Engineer: A phenylalanine on one of the target's strands lies against two of our binder's helices at once. The target is a bacterial acetyltransferase, and the binder is a 91-residue minibinder.

Target sequence: MKNQNLVIRALDLATDVDKLSDIWLDASLAAHPFIGELRLLEQRQLIEEKYLPNSETWVACIGREPVGFISLIDTFIGGIFVAPDHQEEGIGRRLISYAFDLKGELSLEVYTLNYRAVQFYTTLGFQEVSRRATDDEGLPFENALLRLKS

Starting binder sequence: GDEDEDEEREELRREAYREARRFVNKLITRGVSDEELEREVEKRRRALERKYRRALREGASERELFAILFLIIALLDVYEIYKFFRKENLN

Predicted starting complex, target first:
């Protein structure tokens, strides 16, 4: 019964940008409730003006209402965001499945101590390709490149 | 007309972003270091700038000149998009 009306379609720049940035913001605040408002406002503007228009974005909708999205750099998953009130309904898995059907393979990077995310992706069949001991700022936050291939 | 020129430029822009995404994705999926990724993007940007200057000297069409310019812009935008999303995923 849930998600019988879920449709995945391409981003519509004329109508979707504000709602998708709301989804990103709400998901980010749920994950990091102490993020400073000024930083979030700056990032929101970049997402709306640059990142959503210039990445490949697929939008999950219930009825006509966007409830989640996945943004791709070719076969690389840049991000997956699902509105908090629709999480745990399988929307992320549906977005990944849709992207996989389009691309034939997918990859992403994940912080290895994010055990929930690692478990989620490995359950979907992603396998580790490589690890880096430090993050993009040189801090000792280990991260892994994961790949899903047929 | 103006509508035909706008459509042609938008198609050139879309193709440039597709190409830039393929280029950056190829490096990402090989697992290169962040330092190597930055070097390769900069190397590609400089090569494209040399291509643009050569095209100008040789009298290239407006279409060819826009294709190169859009690719330079797209390359830098896609690289910044990757860095943004990676930061979000690692948090």
């Amino acid at each position: 019964m849930k998600n019988q009306n879920l449709v995945i379609r391409a981003l519509d720049l004329a109508t979707d940008v504000d709602k998708l940035s709301d989804i990103w913001l709400d998901a980010s605040l749920a994950a990091h409730p102490f993020i400073g408002e000024l930083r979030l406002l700056e990032q929101r503007q970049l997402i709306e003006e640059k990142y959503l228009p210039n990445s490949e974005t697929w939008v999950a909708c219930i009825g006509r209402e966007p409830v989640g999205f996945i943004s791709l750099i070719d076969t690389f998953i840049g991000g997956i965001f699902v509105a908090p009130d629709h999480q745990e309904e399988g929307i992320g898995r549906r977005l990944i499945s849709y992207a996989f059907d389009l691309k034939g393979e997918l990859s992403l990077e994940v912080y290895t101590l994010n055990y929930r995310a690692v478990q989620f992706y490995t359950t979907l069949g992603f396998q580790e390709v490589s690890r880096r001991a430090t993050d993009d700022e040189g801090l000792p936050f280990e991260n892994a490149l994961l790949r899903l291939k047929s | 007309g103006d509508e035909d020129e706008d459509e042609e430029r938008e198609e050139l822009r879309r193709e440039a972003y597709r190409e830039a995404r393929r280029f950056v994705n190829k490096l990402i999926t090989r697992g290169v270091s962040d330092e190597e990724l930055e070097r390769e993007v900069e190397k590609r940007r400089r090569a494209l700038e040399r291509k643009y200057r050569r095209a100008l000297r040789e009298g290239a069409s407006e279409r060819e000149l826009f294709a190169i310019l859009f690719l330079i812009i797209a390359l830098l935008d896609v690289y910044e998009i990757y860095k943004f999303f990676r930061k979000e995923n690692l948090n």

Analyst: Every structure and binding change we discuss is a computational prediction, not an experimental observation.

Engineer: Binder Arg21, in helix 1, hydrogen bonds to the backbone of target Asn54 and rests against Ile73. True or false: compared with the starting baseline, Arg21Leu changes binding very little.

Analyst: False; predicted binding deteriorates sharply, and no reliable bound arrangement emerges. Leucine is shorter and its side chain cannot donate a hydrogen bond, so losing the backbone link is a likely cause.

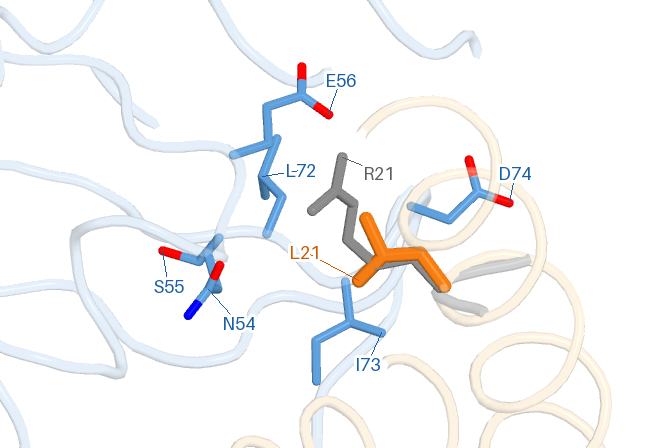
Arg21Leu, with the old side chain in gray, the new one in orange, and target residues including Asn54, Glu56 and Ile73 in blue. Only one of the repeated predictions is pictured each time, with dashes for its possible hydrogen bonds; the text counts only contacts that most of the models share.

Engineer: Binder loop residue Gly31 grazes target Ser130 and Leu145, while Val78 in helix 3 just reaches target Ile73. I need a binder at least as good as the baseline. Does Gly31Arg with Val78Glu clear that bar?

Analyst: No, it is predicted to fall far short, with no dependable placement on the target. Arginine may crowd the loop, or glutamate may bury a charge beside isoleucine, but their effects cannot be separated.

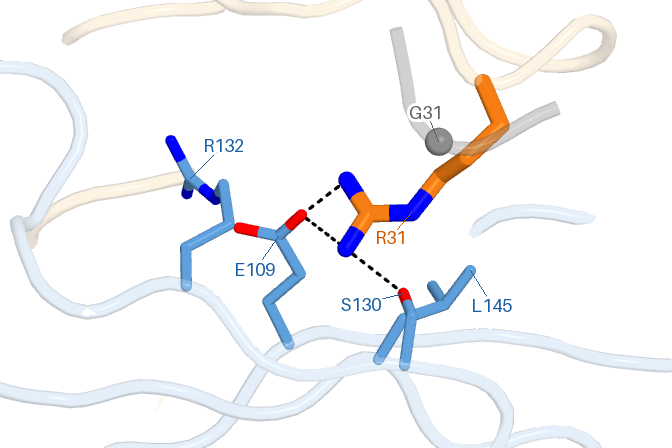
Gly31Arg near target Glu109, Ser130, Arg132 and Leu145.

Engineer: The binder's terminal Asn91 makes a backbone hydrogen bond to target His32. Before I put Asn91Gln on the order sheet, does it hurt binding?

Analyst: No, it's essentially neutral in the predictions. The backbone now bonds to target Asn114, suggesting a mobile tail that can trade partners. The baseline keeps asparagine.

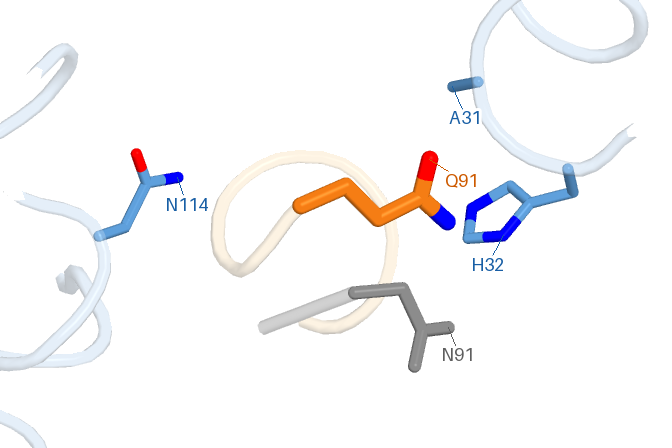
Asn91Gln beside target Ala31, His32 and Asn114.

Engineer: Binder Asn25, in helix 1, hydrogen bonds to target Asp74, Thr75 and the Phe76 backbone. Binder Asp34, in helix 2, forms a salt bridge with target Arg132 and touches Asp136. Is Asn25Trp with Asp34Lys tolerated without loss of affinity?

Analyst: No, much of the predicted affinity is lost, and the complex is too uncertain to read contacts from. Tryptophan may be too large for that polar spot, and lysine would face a positive arginine. Either could be responsible.

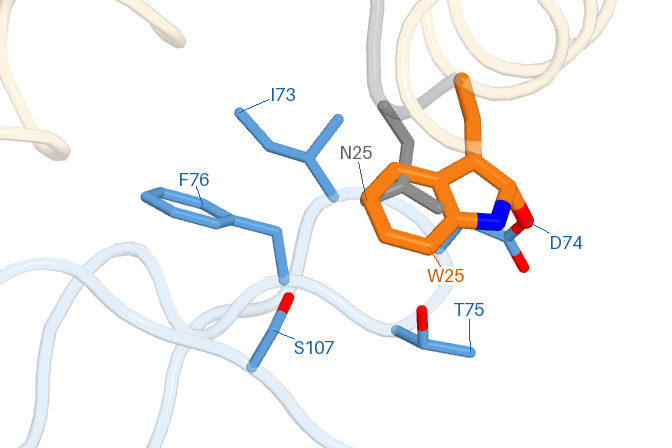
Asn25Trp among target Ile73, Asp74, Thr75 and Phe76.

Engineer: Arg21Phe with Asn25Ile replaces the binder side chains that bond to target Asn54 and the stretch from Asp74 to Phe76. Can you tell me whether that damages the interface?

Analyst: Yes, binding likely suffers. The binder shifts, putting its Phe21 against target Tyr51 and Ile73, and its Ile25 against Ile73 and Phe76. Binder Arg22 gains a salt bridge to target Asp74, but binder Ile28 leaves Phe76. The new nonpolar contacts apparently don't repay the lost hydrogen bonds.

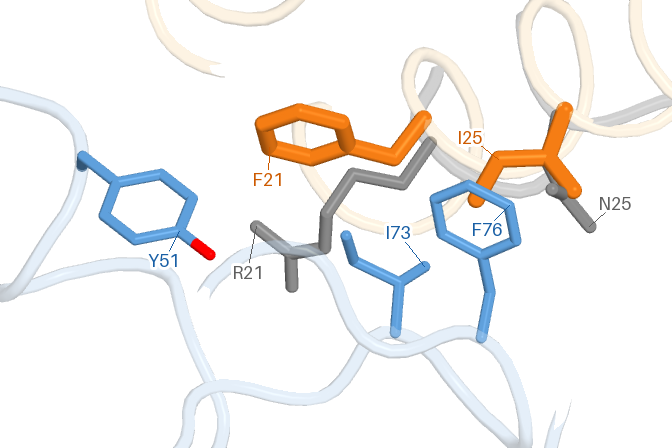
Asn25Ile and Arg21Phe with target Tyr51, Ile73 and Phe76, the old binder overlaid on the new pose.

Engineer: Binder Tyr17, in helix 1, leans on target Asn54, whose backbone binder Arg21 holds. True or false: Tyr17Phe with Arg21Lys changes binding very little from the baseline.

Analyst: False; computed binding deteriorates greatly, leaving no trustworthy bound structure. Lysine keeps the charge but lacks arginine's reach and flat, multi-donor tip. That may be the cause, though the missing tyrosine hydroxyl could also matter.

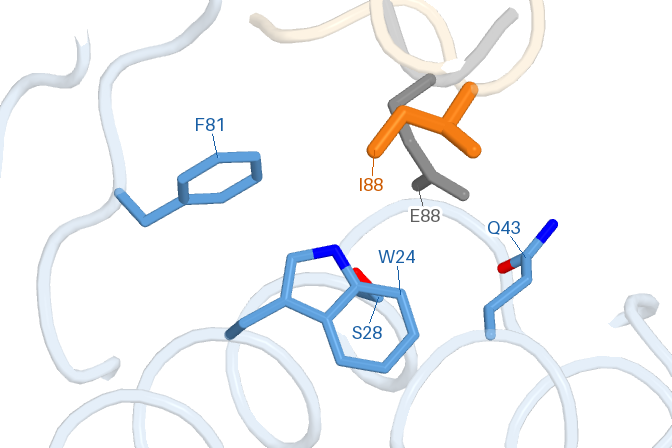
Glu88Ile near target Trp24, Ser28, Gln43 and Phe81.

Engineer: Take Glu88Ile, the design that comes just before that pair, on the same baseline. Binder Glu88, in helix 3, only brushes target Trp24, Ser28 and Gln43. Is this design at least as good as the baseline?

Analyst: Yes, it is predicted to match it. Isoleucine skims target Trp24, Gln43 and Phe81, and binder Thr29 gains a backbone hydrogen bond to target Arg147. Probably too little new surface is buried to help. Neither this substitution nor the Tyr17Phe and Arg21Lys pair is kept.

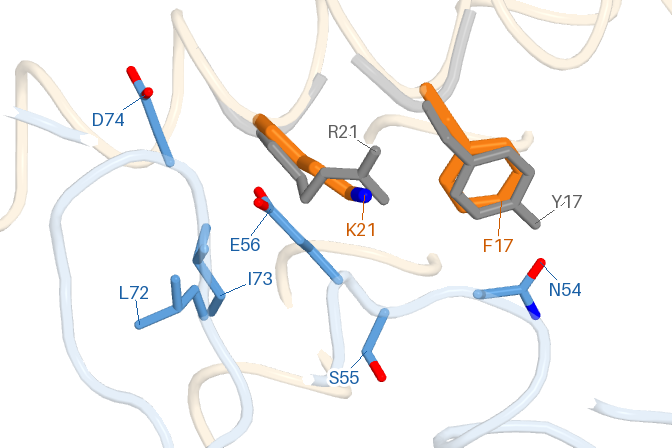
Arg21Lys and Tyr17Phe near target Asn54, Glu56 and Ile73.

Engineer: Binder Asn25 bonds to target Asp74, Thr75 and Phe76, while Lys87 in helix 3 hardly reaches target Glu137. Before I order Asn25Tyr with Lys87Glu, does the pair hurt binding?

Analyst: Yes, predicted binding suffers badly, and the binder finds no convincing position. As with tryptophan, an aromatic ring at 25 may not fit, but Glu87 could also be repelled by target Glu137.

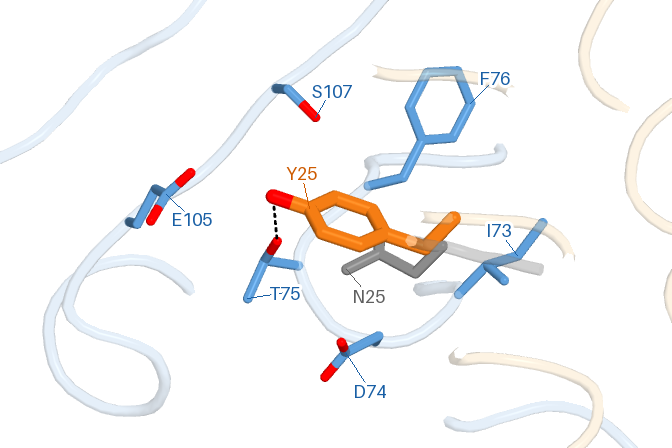
Asn25Tyr among target Ile73, Asp74, Thr75 and Phe76.

Engineer: In binder helix 3, Glu80 grazes target Tyr51, and Ile81 sits against Tyr51 and Asn54. Is Glu80Lys with Ile81Val tolerated without loss of affinity?

Analyst: No, the predicted loss is large. Both positions keep their partners, so the contacts explain little, although binder Val32 loses its backbone bond to target Arg132. Lysine near target Lys50, or looser packing from valine, might contribute.

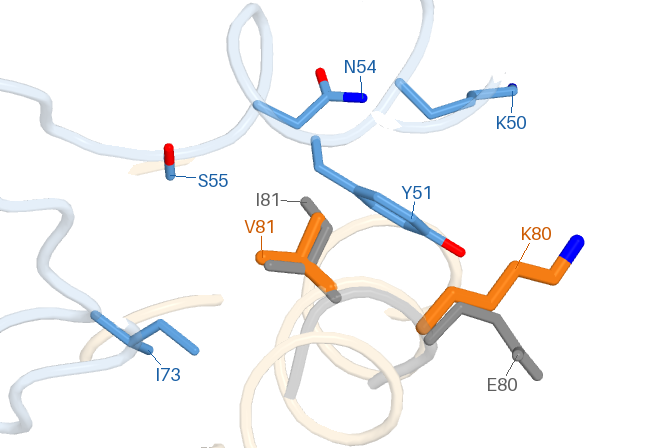
Ile81Val and Glu80Lys beside target Lys50, Tyr51 and Asn54.

Engineer: Binder Asp77, also in helix 3, forms a salt bridge with target Lys50. Would Asp77Lys damage the interface?

Analyst: Yes, binding likely suffers. Lys77 merely brushes target Asn54, and binder Asn25 loses its bond to the target Phe76 backbone. Replacing an attractive charge pair with two positive charges is the probable cost.

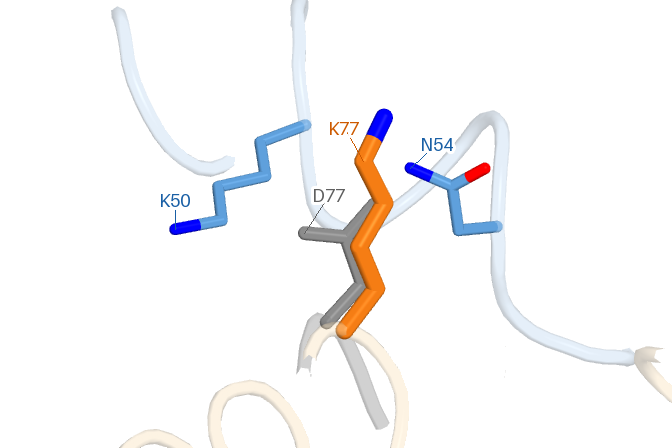
Asp77Lys with target Lys50 and Asn54.

Engineer: The baseline still has Asn25 bonded to target Asp74, Thr75 and the Phe76 backbone. True or false: Asn25Ser changes binding very little.

Analyst: False; predicted binding improves. Serine hydrogen bonds to target Thr75 and to the backbones of Ile73 and Thr75, nestling against Ile73 and Asp74. Binder Arg22 also meets Asp74. A short polar side chain seems to fit closer while still satisfying the target's backbone. This design becomes the baseline.

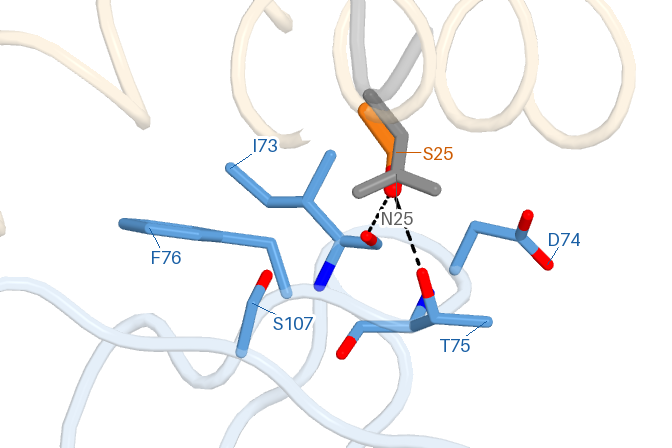
Asn25Ser among target Ile73, Asp74, Thr75 and Phe76.

Engineer: Binder Asp6 in helix 1 and Glu38 in helix 2 have no lasting target contact. I need to at least equal the new baseline. Does Asp6Glu with Glu38Arg clear that bar?

Analyst: Yes, it matches it in the predictions. Neither new side chain engages the target, which probably explains why even a charge reversal passes. The pair is not carried forward.

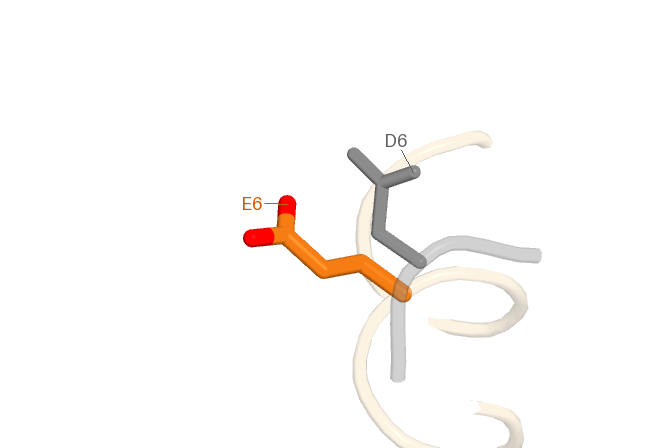
Asp6Glu, with no target residue near enough to draw.

Engineer: Binder Ile28, in helix 1, lies against target Phe76, and Leu90 in the tail has no steady partner in this baseline. Before I order Ile28Leu with Leu90Phe, does the pair hurt binding?

Analyst: No, it is actually predicted to help. Leu28 keeps the Phe76 contact, while Phe90 settles against target His32 and Tyr111 and bonds through its backbone to Asn114. Binder Glu80 gains a salt bridge to target Lys50 and binder Tyr82 a hydrogen bond to target Arg132, though binder Arg86 loses its bridge to target Glu109. Aromatic packing plausibly anchors the tail, but neither substitution is tested alone. Both join the baseline.

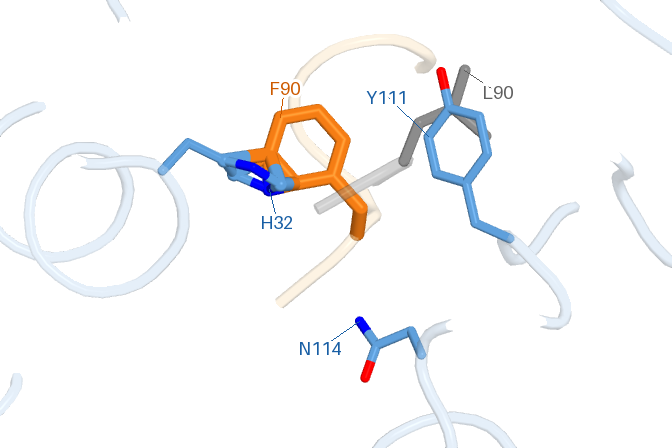
Leu90Phe with target His32, Tyr111 and Asn114, the old binder overlaid on the new pose.

Engineer: Binder Glu88 now rests against target Trp24 and Phe81 and hydrogen bonds to Ser28. Its loop neighbour Asn89 only skims the target around Gly79, Glu109 and Asn114. Is Glu88Asn with Asn89Ser tolerated?

Analyst: Yes, with predicted affinity about unchanged. Asn88 keeps target Trp24, bonds to Gln43 and reaches Ser28 through its own backbone, while Ser89 takes up Phe81. The salt bridge from binder Glu80 disappears. The exchanges appear to balance, and the baseline stays.

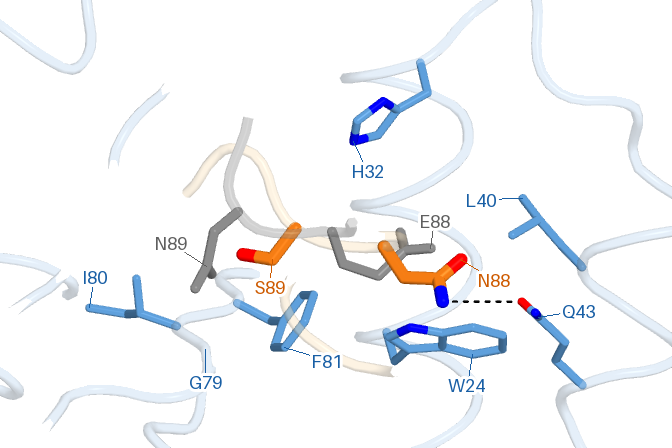
Glu88Asn and Asn89Ser near target Trp24, Gln43 and Phe81.

Engineer: Binder Arg86, in helix 3, pairs with target Asp136 but lies near the positive Arg132, and binder Glu88 contacts target Trp24, Ser28 and Phe81. Can you tell me whether Arg86Lys with Glu88Asn damages the interface?

Analyst: No, binding likely holds. Lys86 bridges to target Glu109, still near Arg132, and Asn88 bonds to target Gln43. One acidic partner seems to serve about as well as another. The baseline is unchanged.

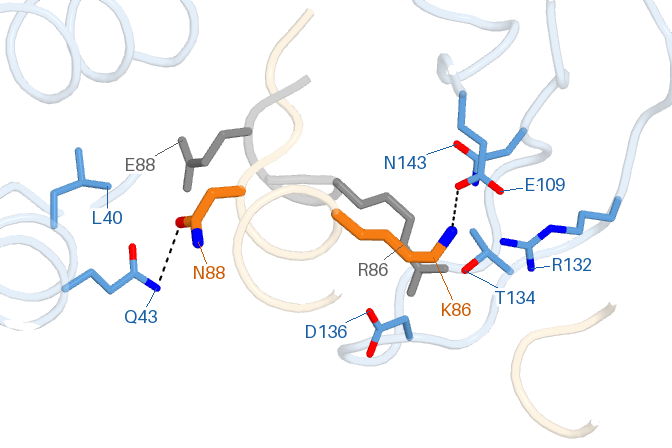
Arg86Lys and Glu88Asn with target Gln43, Glu109, Arg132 and Asp136.

Engineer: Binder Asn89 still makes only glancing contacts around target Gly79, Glu109 and Asn114. True or false: Asn89Ser alone changes binding very little from the baseline.

Analyst: True, as modelled. Serine just grazes target Tyr111 and Asn114, so neither side chain seems to contribute much. Asparagine stays.

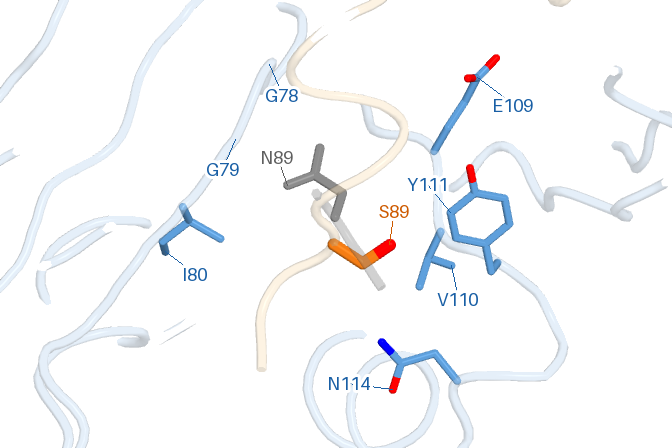
Asn89Ser near target Gly79, Glu109, Tyr111 and Asn114.

Engineer: Which design comes out best overall?

Analyst: The one carrying Asn25Ser, Ile28Leu and Leu90Phe, which is predicted to bind far better than the starting binder.

Its sequence is: GDEDEDEEREELRREAYREARRFVSKLLTRGVSDEELEREVEKRRRALERKYRRALREGASERELFAILFLIIALLDVYEIYKFFRKENFN

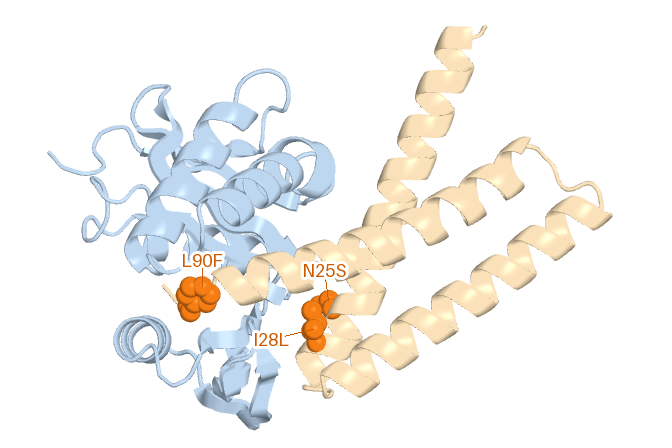
The whole final complex, with the target in pale blue, the binder in pale orange, and side chains that differ from the start as orange spheres.

Engineer: So what does this target want from a binder?

Analyst: On binder helix 1, the predictions favor arginine at 21, reaching the backbone of target Asn54, and a small polar serine at 25, bonding to target Ile73 and Thr75. They also favor the pairing of leucine at 28, against target Phe76, with phenylalanine at 90, against target His32 and Tyr111.

On helix 3, they favor an acid at 77 facing target Lys50, joined in the best design by Glu80. Binder Ile81, Tyr82, Phe84 and Phe85 supply much of the modelled packing, although the three aromatics are never varied. Positions 86, 88, 89 and 91 accept the substitutions tried, as do the outlying 6 and 38.

The predictions argue most directly against leucine at 21 and lysine at 77. Bulky or nonpolar side chains at 25, lysine at 34 or 80, and valine at 81 also look best avoided, though that evidence comes only from paired substitutions.